Refining a nanobody against a HicB family antitoxin

The target is a type II toxin-antitoxin system HicB family antitoxin from Cytophagales, possibly one domain of it: MKQATYRVLLRKEPEGVYTAIVPSIPGCVTWGETIEEAIAMAREAAEGCLEVYAEKGIPIDDDSETFEYSINLPVAPLTDQAA

The starting nanobody, numbered sequentially rather than by an antibody scheme, is: QVQLQESGGGLVQPGGSLRLSCSASGSTSSIVVMGWYRQALGKQRELVANIFSRGAANYIDSVKGRFTISRDNAKNMVYLQMNSLKPEDTAVYFCNAQALVDEDEPELGDYWGQGTQVTVSS

The predicted pose of the binder on its target:
């Protein structure tokens, strides 16, 4: 059985839920009340999305060649006031 | 190209129920996700619920436990069962589909129905 690896990016929202995005699969955006739920939702959504792309013959690369790197950038302050 | 048509809106008393239906036609095999949005007078259009082809569904917090989205892939239908309706649910409800713009690329576009009015009033 062939396995493919996809990243799931999670963001905690102000409302307390977690948004999950699978960047390598277009349209795969879900959310859950916990990190575990958000990942479970993303897995099911990803499987459905990939089925559509496969049926249409559209190749979707997995994340086996994906690398993550963070950069630090200076940003203009909106307001620089002493507390 | 995907065409969407909603039905099932109407006037209902608080605590009542309505069932919205959305029929999809055209390039329906290109649809990745379907959903319902709503727009109240003077407000921005907001997602209510969406559903993926295998049944994964998300709801905004204000409707969770009261609304149920479902999908019949064979009939290209999506439904929104709305129970325990409240005046704040009053809005125009729009069916949405995210579908492939071009069969050769994984680019998605949004397709919309014309909307159906839901009014919850005593």

All structures and binding effects described here are computed, not measured.

The first step, S30N/F52R/A56S, is predicted to destabilize binding. In the baseline, the best design so far, the binder's F52 in CDR2 rests against the target's T30, A45 and C49, A56 makes a backbone hydrogen bond to target E44, and S30 in CDR1 grazes V52 and K56. The variant cannot be placed reliably on the target. Arginine's charge may suit the uncharged patch under F52 poorly, though the swaps are not tested separately.

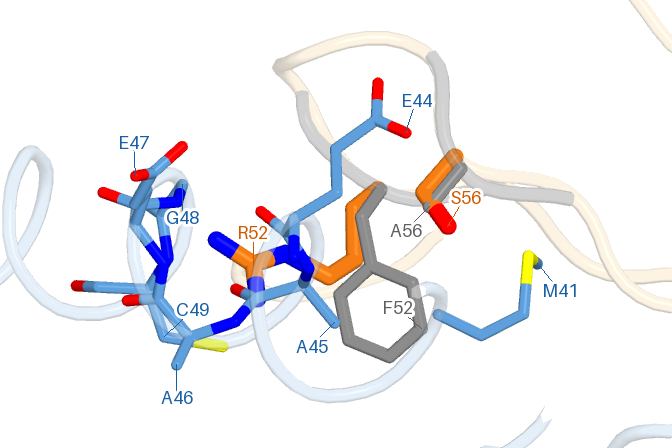
F52R/A56S laid onto the baseline pose near target E44, A45 and C49, with old side chains gray, new ones orange and target residues blue. Only one of the repeated predictions is pictured each time, with dashes for its possible hydrogen bonds; the discussion ignores those that don't recur across predictions.

With L100T/E103D in CDR3, the binder's predicted hold is about unchanged. Threonine keeps leucine's contacts with target Y53 and I58 but no longer reaches K56. The shorter aspartate gives up packing against K56 yet preserves the salt bridge. Elsewhere, binder V32 gains target Y53, while binder S29 loses its hydrogen bond to K56. The baseline stays.

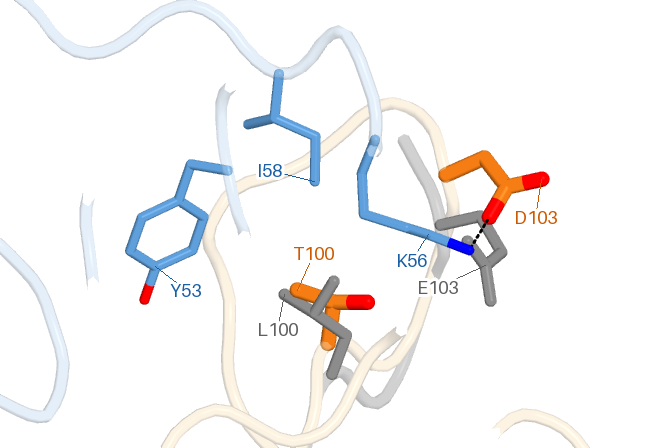
L100T/E103D beside target Y53, K56 and I58.

Computed against the baseline, E105Y/P106Y/L108H is strongly negative for binding. In the original CDR3, P106 nestles among target Y53, I58 and I60, L108 leans on P26, and E105 brushes I58. No dependable complex emerges with the new residues. Bulky rings may fit this nonpolar surface badly, and losing proline may loosen the loop.

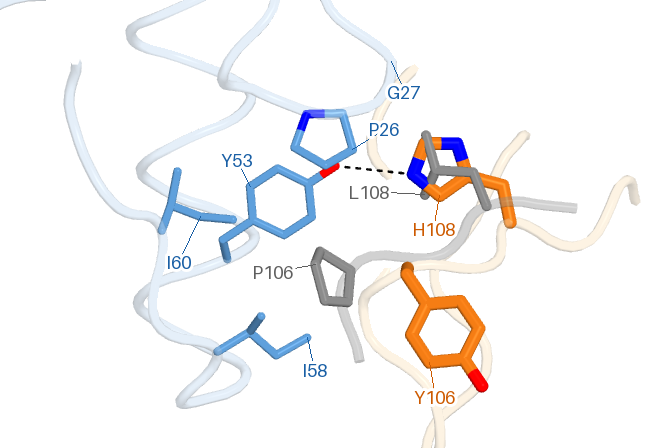
P106Y/L108H near target P26, Y53, I58 and I60.

Predicted binding worsens with S29I/A57V. The binder's S29 in CDR1 hydrogen-bonds to target K56, which an isoleucine side chain cannot do, while A57 in CDR2 only skims target M41. The variant's position is uncertain, so the missing hydroxyl is just one possible cause.

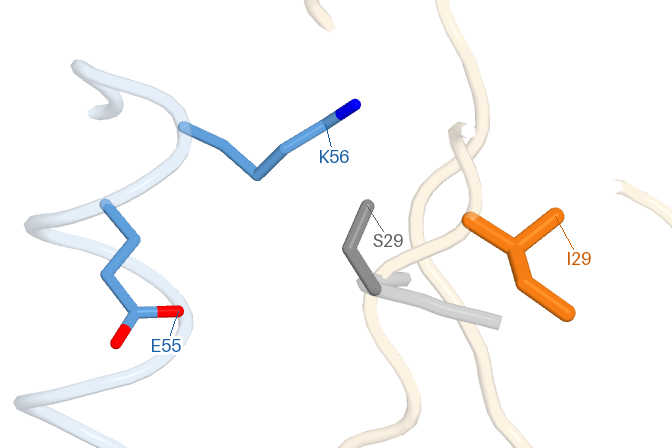
S29I next to target E55 and K56.

The F52L/E105Q variant appears, by prediction, to bind far less strongly than the baseline. Leucine keeps binder position 52 hydrophobic but changes the shape presented to target T30, A45 and C49. Glutamine removes a charge at the fringe, near target I58. Neither swap looks drastic, and without a trustworthy complex the size of the loss is unexplained.

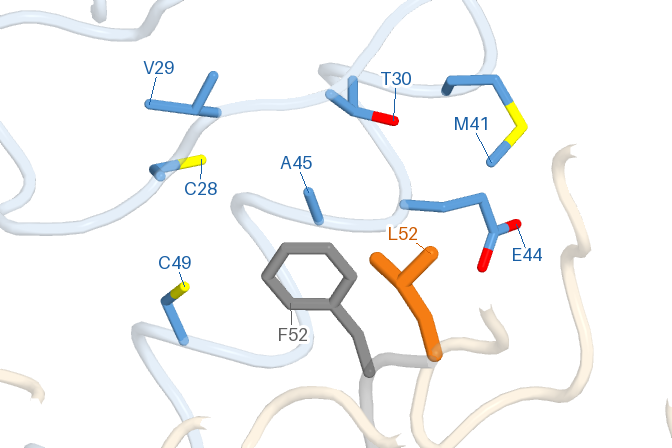
F52L among target T30, A45 and C49.

For N58E/E103W/P106F, the computed verdict is strongly destabilizing. The binder's N58 in CDR2 lies along the target's T30 and W31 strand and hydrogen-bonds to the W31 backbone. Glutamate cannot donate such a bond, tryptophan cannot keep E103's salt bridge to target K56, and phenylalanine crowds more bulk toward Y53, I58 and I60. Any of these could contribute, and the variant finds no settled placement.

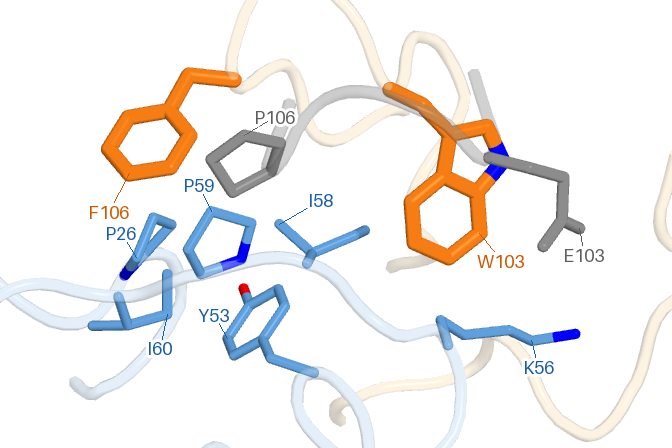
E103W/P106F laid onto the baseline pose near target Y53, K56, I58 and I60.

With F52P/Y59W/P106V, the modelled hold loosens sharply, and the docking becomes unreliable. Proline at binder position 52 removes a backbone NH and may distort CDR2, near where Y59 hydrogen-bonds through its backbone to target W31. Valine is close to proline in size but would not constrain CDR3 in the same way over target Y53, I58 and I60.

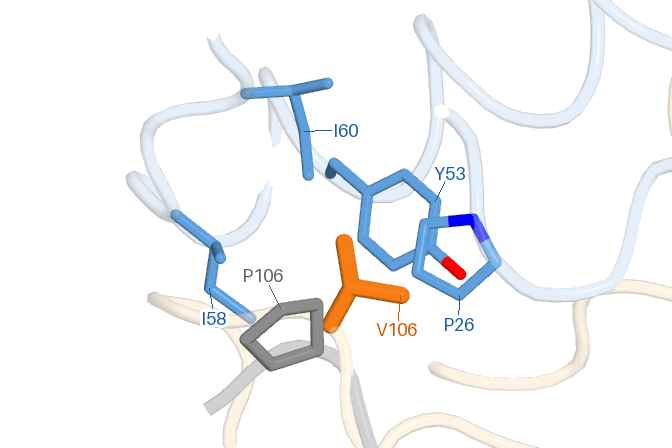
P106V laid onto the baseline pose beside target P26, Y53, I58 and I60.

Relative to the baseline, A56Y/P106L computes as negative for binding. Tyrosine puts a large ring where the binder's small A56 sits close against target E44. Leucine offers nonpolar surface to target Y53, I58 and I60, but lacks proline's rigidity. No clear binding geometry results, so the explanation that both sites depend on a compact fit is an inference.

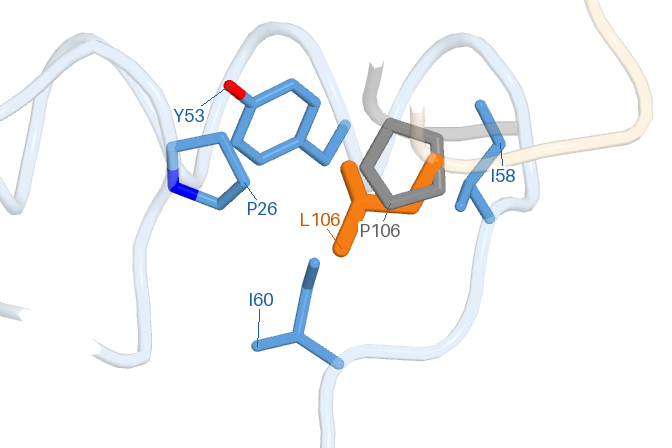
P106L near target P26, Y53, I58 and I60.

Binding is predicted to worsen greatly with G55Y/A57L/N58S, all in CDR2. The binder's G55 and A57 make only glancing contact with target E44 and M41, and serine shortens the side chain that reaches the W31 backbone. The variant has no convincing placement. Glycine allows backbone angles that other residues resist, so G55 may matter more than its contacts suggest.

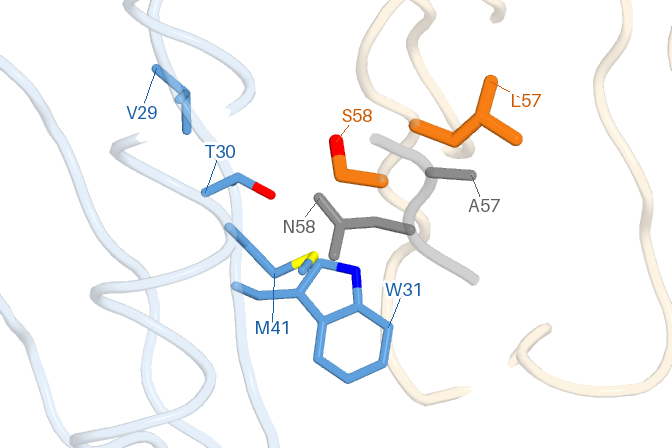
A57L/N58S by target T30, W31 and M41.

In the model, the V32I/A56R/E105K variant seems to bind less strongly than the baseline. Isoleucine adds a carbon where the binder's V32 in CDR1 meets target C49 and V52, and lysine reverses a peripheral charge near I58. Arginine at 56 might be expected to pair with target E44, but no reliable complex forms to show it. The responsible swap cannot be singled out.

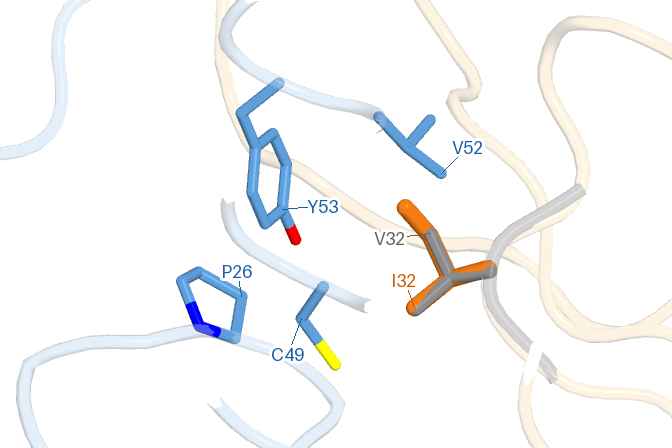
V32I facing target C49, V52 and Y53.

G55A/L108G is judged strongly destabilizing in the prediction, leaving the binder's position unresolved. Even a methyl group at binder position 55 could strain the CDR2 turn beside target E44. Glycine at 108 removes the side chain that covers target P26 and probably makes CDR3 more flexible.

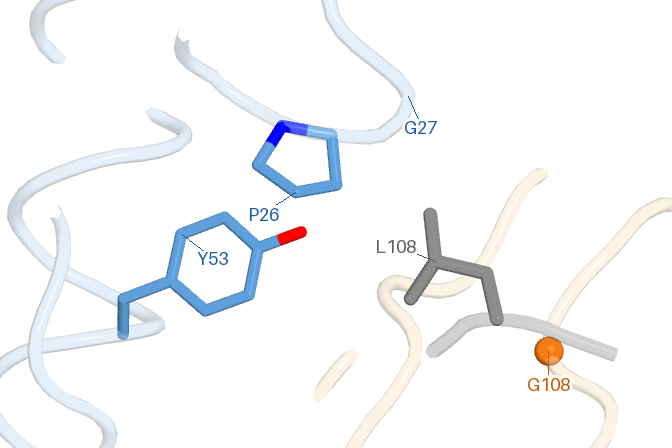
L108G near target P26, G27 and Y53.

With V32I/S53P, the predicted hold tightens. The binder's I32 retains valine's contacts with target C49 and V52 and extends to Y53. In CDR2, S53 hardly reached target G48 and E51, whereas proline settles against G48 and V52. Both swaps add nonpolar surface along the same target helix, which plausibly outweighs the lost packing of binder E103 against K56. This variant becomes the baseline.

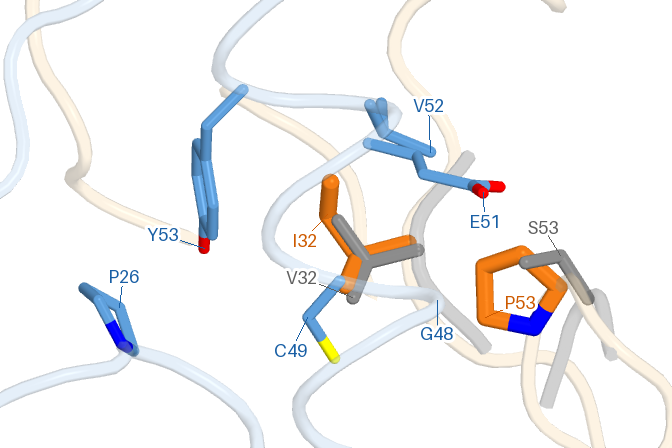
V32I/S53P along target G48, C49, V52 and Y53.

Compared with this new baseline, M34V/A57T/Q98R has a negative computed effect on binding. Binder position 34 in CDR1 has no lasting target contact in either form, position 57 still just grazes target M41, and position 98 in CDR3 still just grazes G27. The contacts do not explain the decline.

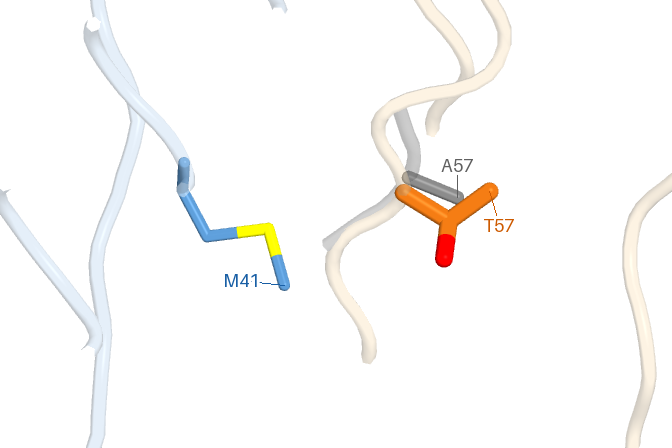
A57T beside target M41.

Predicted binding improves with S30G/F52G/N58S, and the binder shifts on the target. Glycine at 52 gives up the ring's contacts with target T30, A45 and C49 and only brushes M41 and E44, while position 30 remains marginal. S58 leaves target T30 and W31 and hydrogen-bonds to E37 and the E33 backbone. Binder I32 trades target V52 and Y53 for A45 and G48, binder V33 gains A45, and P53 leaves G48.

Removing the ring may let CDR1 move into the vacated space, which arginine, leucine or proline might not permit. N58S also appeared in an earlier losing variant, so its value may depend on its neighbors. All three swaps are carried into the baseline.

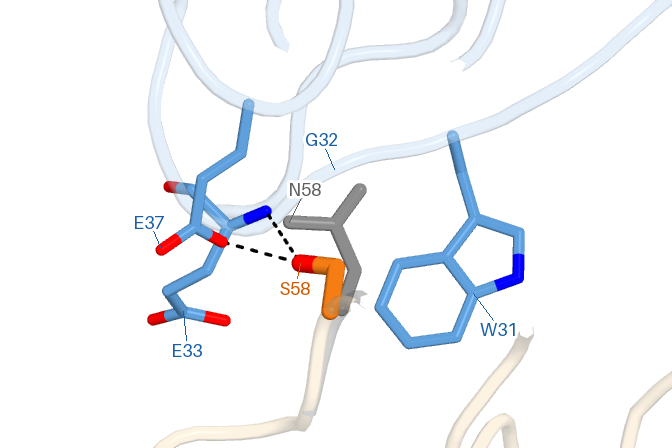
N58S near target W31, G32, E33 and E37, with the old binder laid onto the new pose.

The G55P/L100F/L108T variant looks far weaker than the baseline in predicted binding and has no credible placement. In the shifted complex, the binder's G55 hydrogen-bonds through its backbone to target E44, and proline lacks an NH to donate. L108 now forms a backbone hydrogen bond with target P26 and lies over G27, C28 and C49, which threonine would probably cover less well. Phenylalanine enlarges the side chain at 100, against target Y53, K56 and I58.

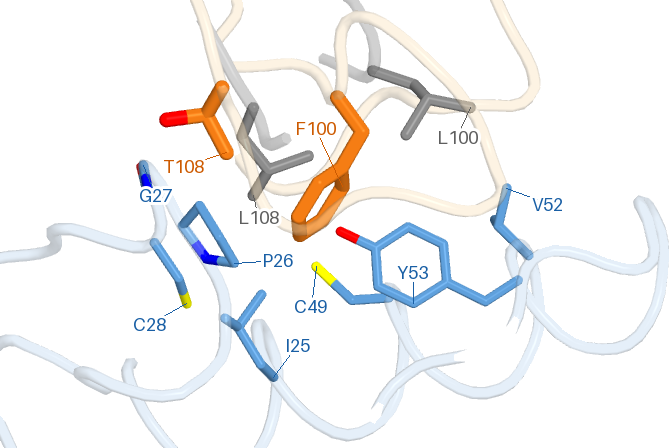
L100F/L108T laid onto the baseline pose near target P26, C28, C49 and Y53.

For Y59F/E103D, the computed verdict is stabilizing. Binder position 59 only skims target W31 and E33, with phenylalanine also brushing E37. D103 keeps both the packing and the salt bridge with target K56. The clearest gains are at binder P106, which picks up target P26 and a backbone hydrogen bond to Y53. The shorter acid may reseat CDR3, but E103D was neutral alongside L100T, so the credit stays with the pair. Both swaps enter the baseline.

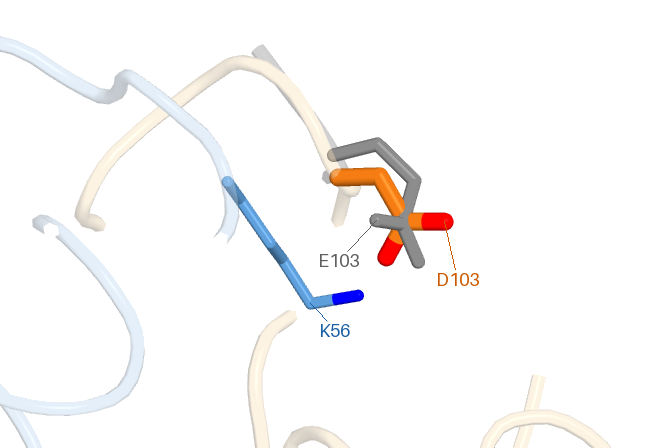
E103D facing target K56.

With P53R/F59Y, the predicted hold loosens. The binder's P53 sits against target E44, whereas arginine makes a backbone hydrogen bond to E44, touches G48 and V52, and forms salt bridges with E51 and E55. The restored tyrosine stays peripheral. Despite these and other gains, binder V33 and N50 lose target M41, and N50 loses its hydrogen bond to the W31 backbone. Exposed salt bridges may be poor compensation for these central contacts, and the baseline stands.

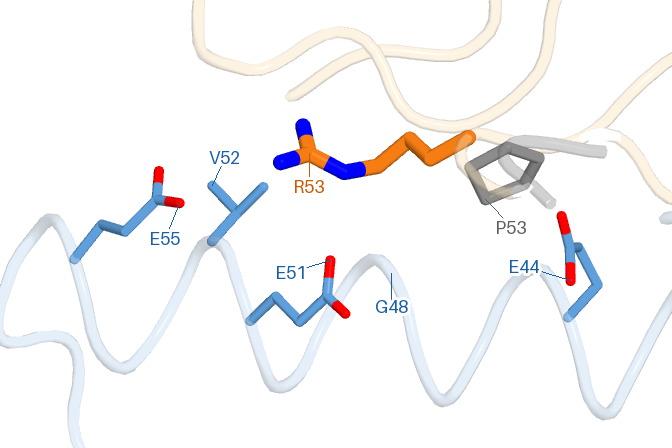
P53R near target E44, G48, E51, V52 and E55.

Computed against the baseline, P53K/P106F is strongly negative for binding. Lysine gains a backbone hydrogen bond to target E44 and a salt bridge with E51. Phenylalanine keeps target P26, Y53 and I58 but loses I60 and the hydrogen bond to Y53. Binder A56 and L100 gain some packing, but S29, V33 and Q98 lose their links to target K56, A45 and G27, respectively. Removing both prolines may unsettle the loops broadly.

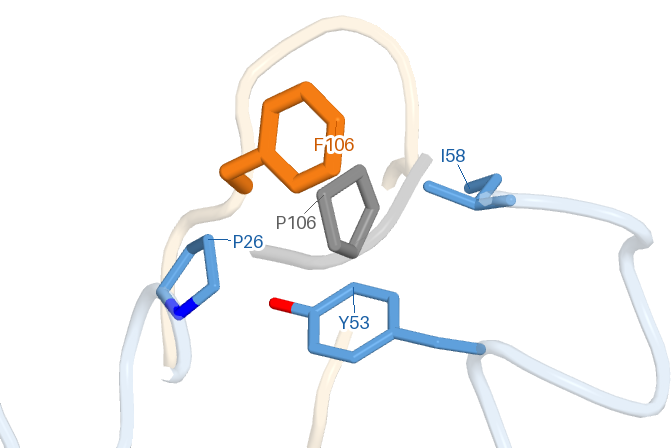
P106F near target P26, Y53 and I58, with the old binder laid onto the new pose.

The best design overall carries S30G/V32I/F52G/S53P/N58S/Y59F/E103D. It has a confidently modelled interface and is predicted to bind far better than the starting nanobody: QVQLQESGGGLVQPGGSLRLSCSASGSTSGIIVMGWYRQALGKQRELVANIGPRGAASFIDSVKGRFTISRDNAKNMVYLQMNSLKPEDTAVYFCNAQALVDDDEPELGDYWGQGTQVTVSS

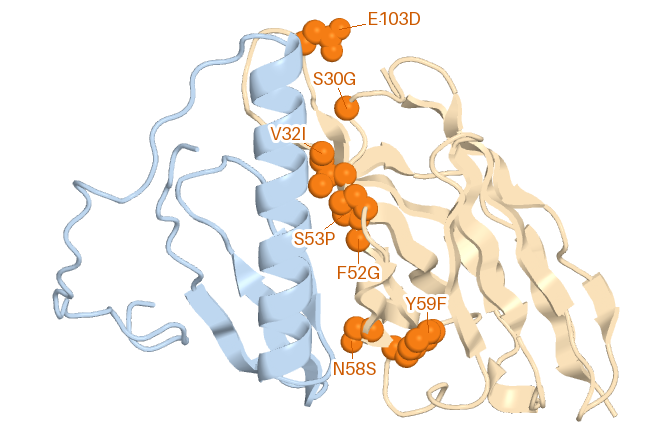
The whole final complex, with the target pale blue, the binder pale orange and side chains that differ from the start as orange spheres.

The predictions favor a binder that covers the target's M41, A45, G48, C49, V52 and Y53 with aliphatic side chains, here I32, V33 and L100. They favor glycine at binder position 52 together with serine at 58, in an arrangement where N50 and S58 hydrogen-bond to the target backbone at W31 and E33. CDR2 does best with P53, G55 and A56 close against target E44, leaving R54 to pair with E47 and E51.

In CDR3, the favored residues are proline at 106, against target P26, Y53, I58 and I60, and leucine at 108, over G27, C28 and C49. Target K56 is met by an acid at binder position 103 and a hydroxyl at 29.

The predictions disfavor replacing the binder's G55, P106 or L108, enlarging A56 or A57, and exchanging P53 for a long basic residue, even one that adds salt bridges. Because every swap came with others, these are trends across combinations rather than proven effects of single residues.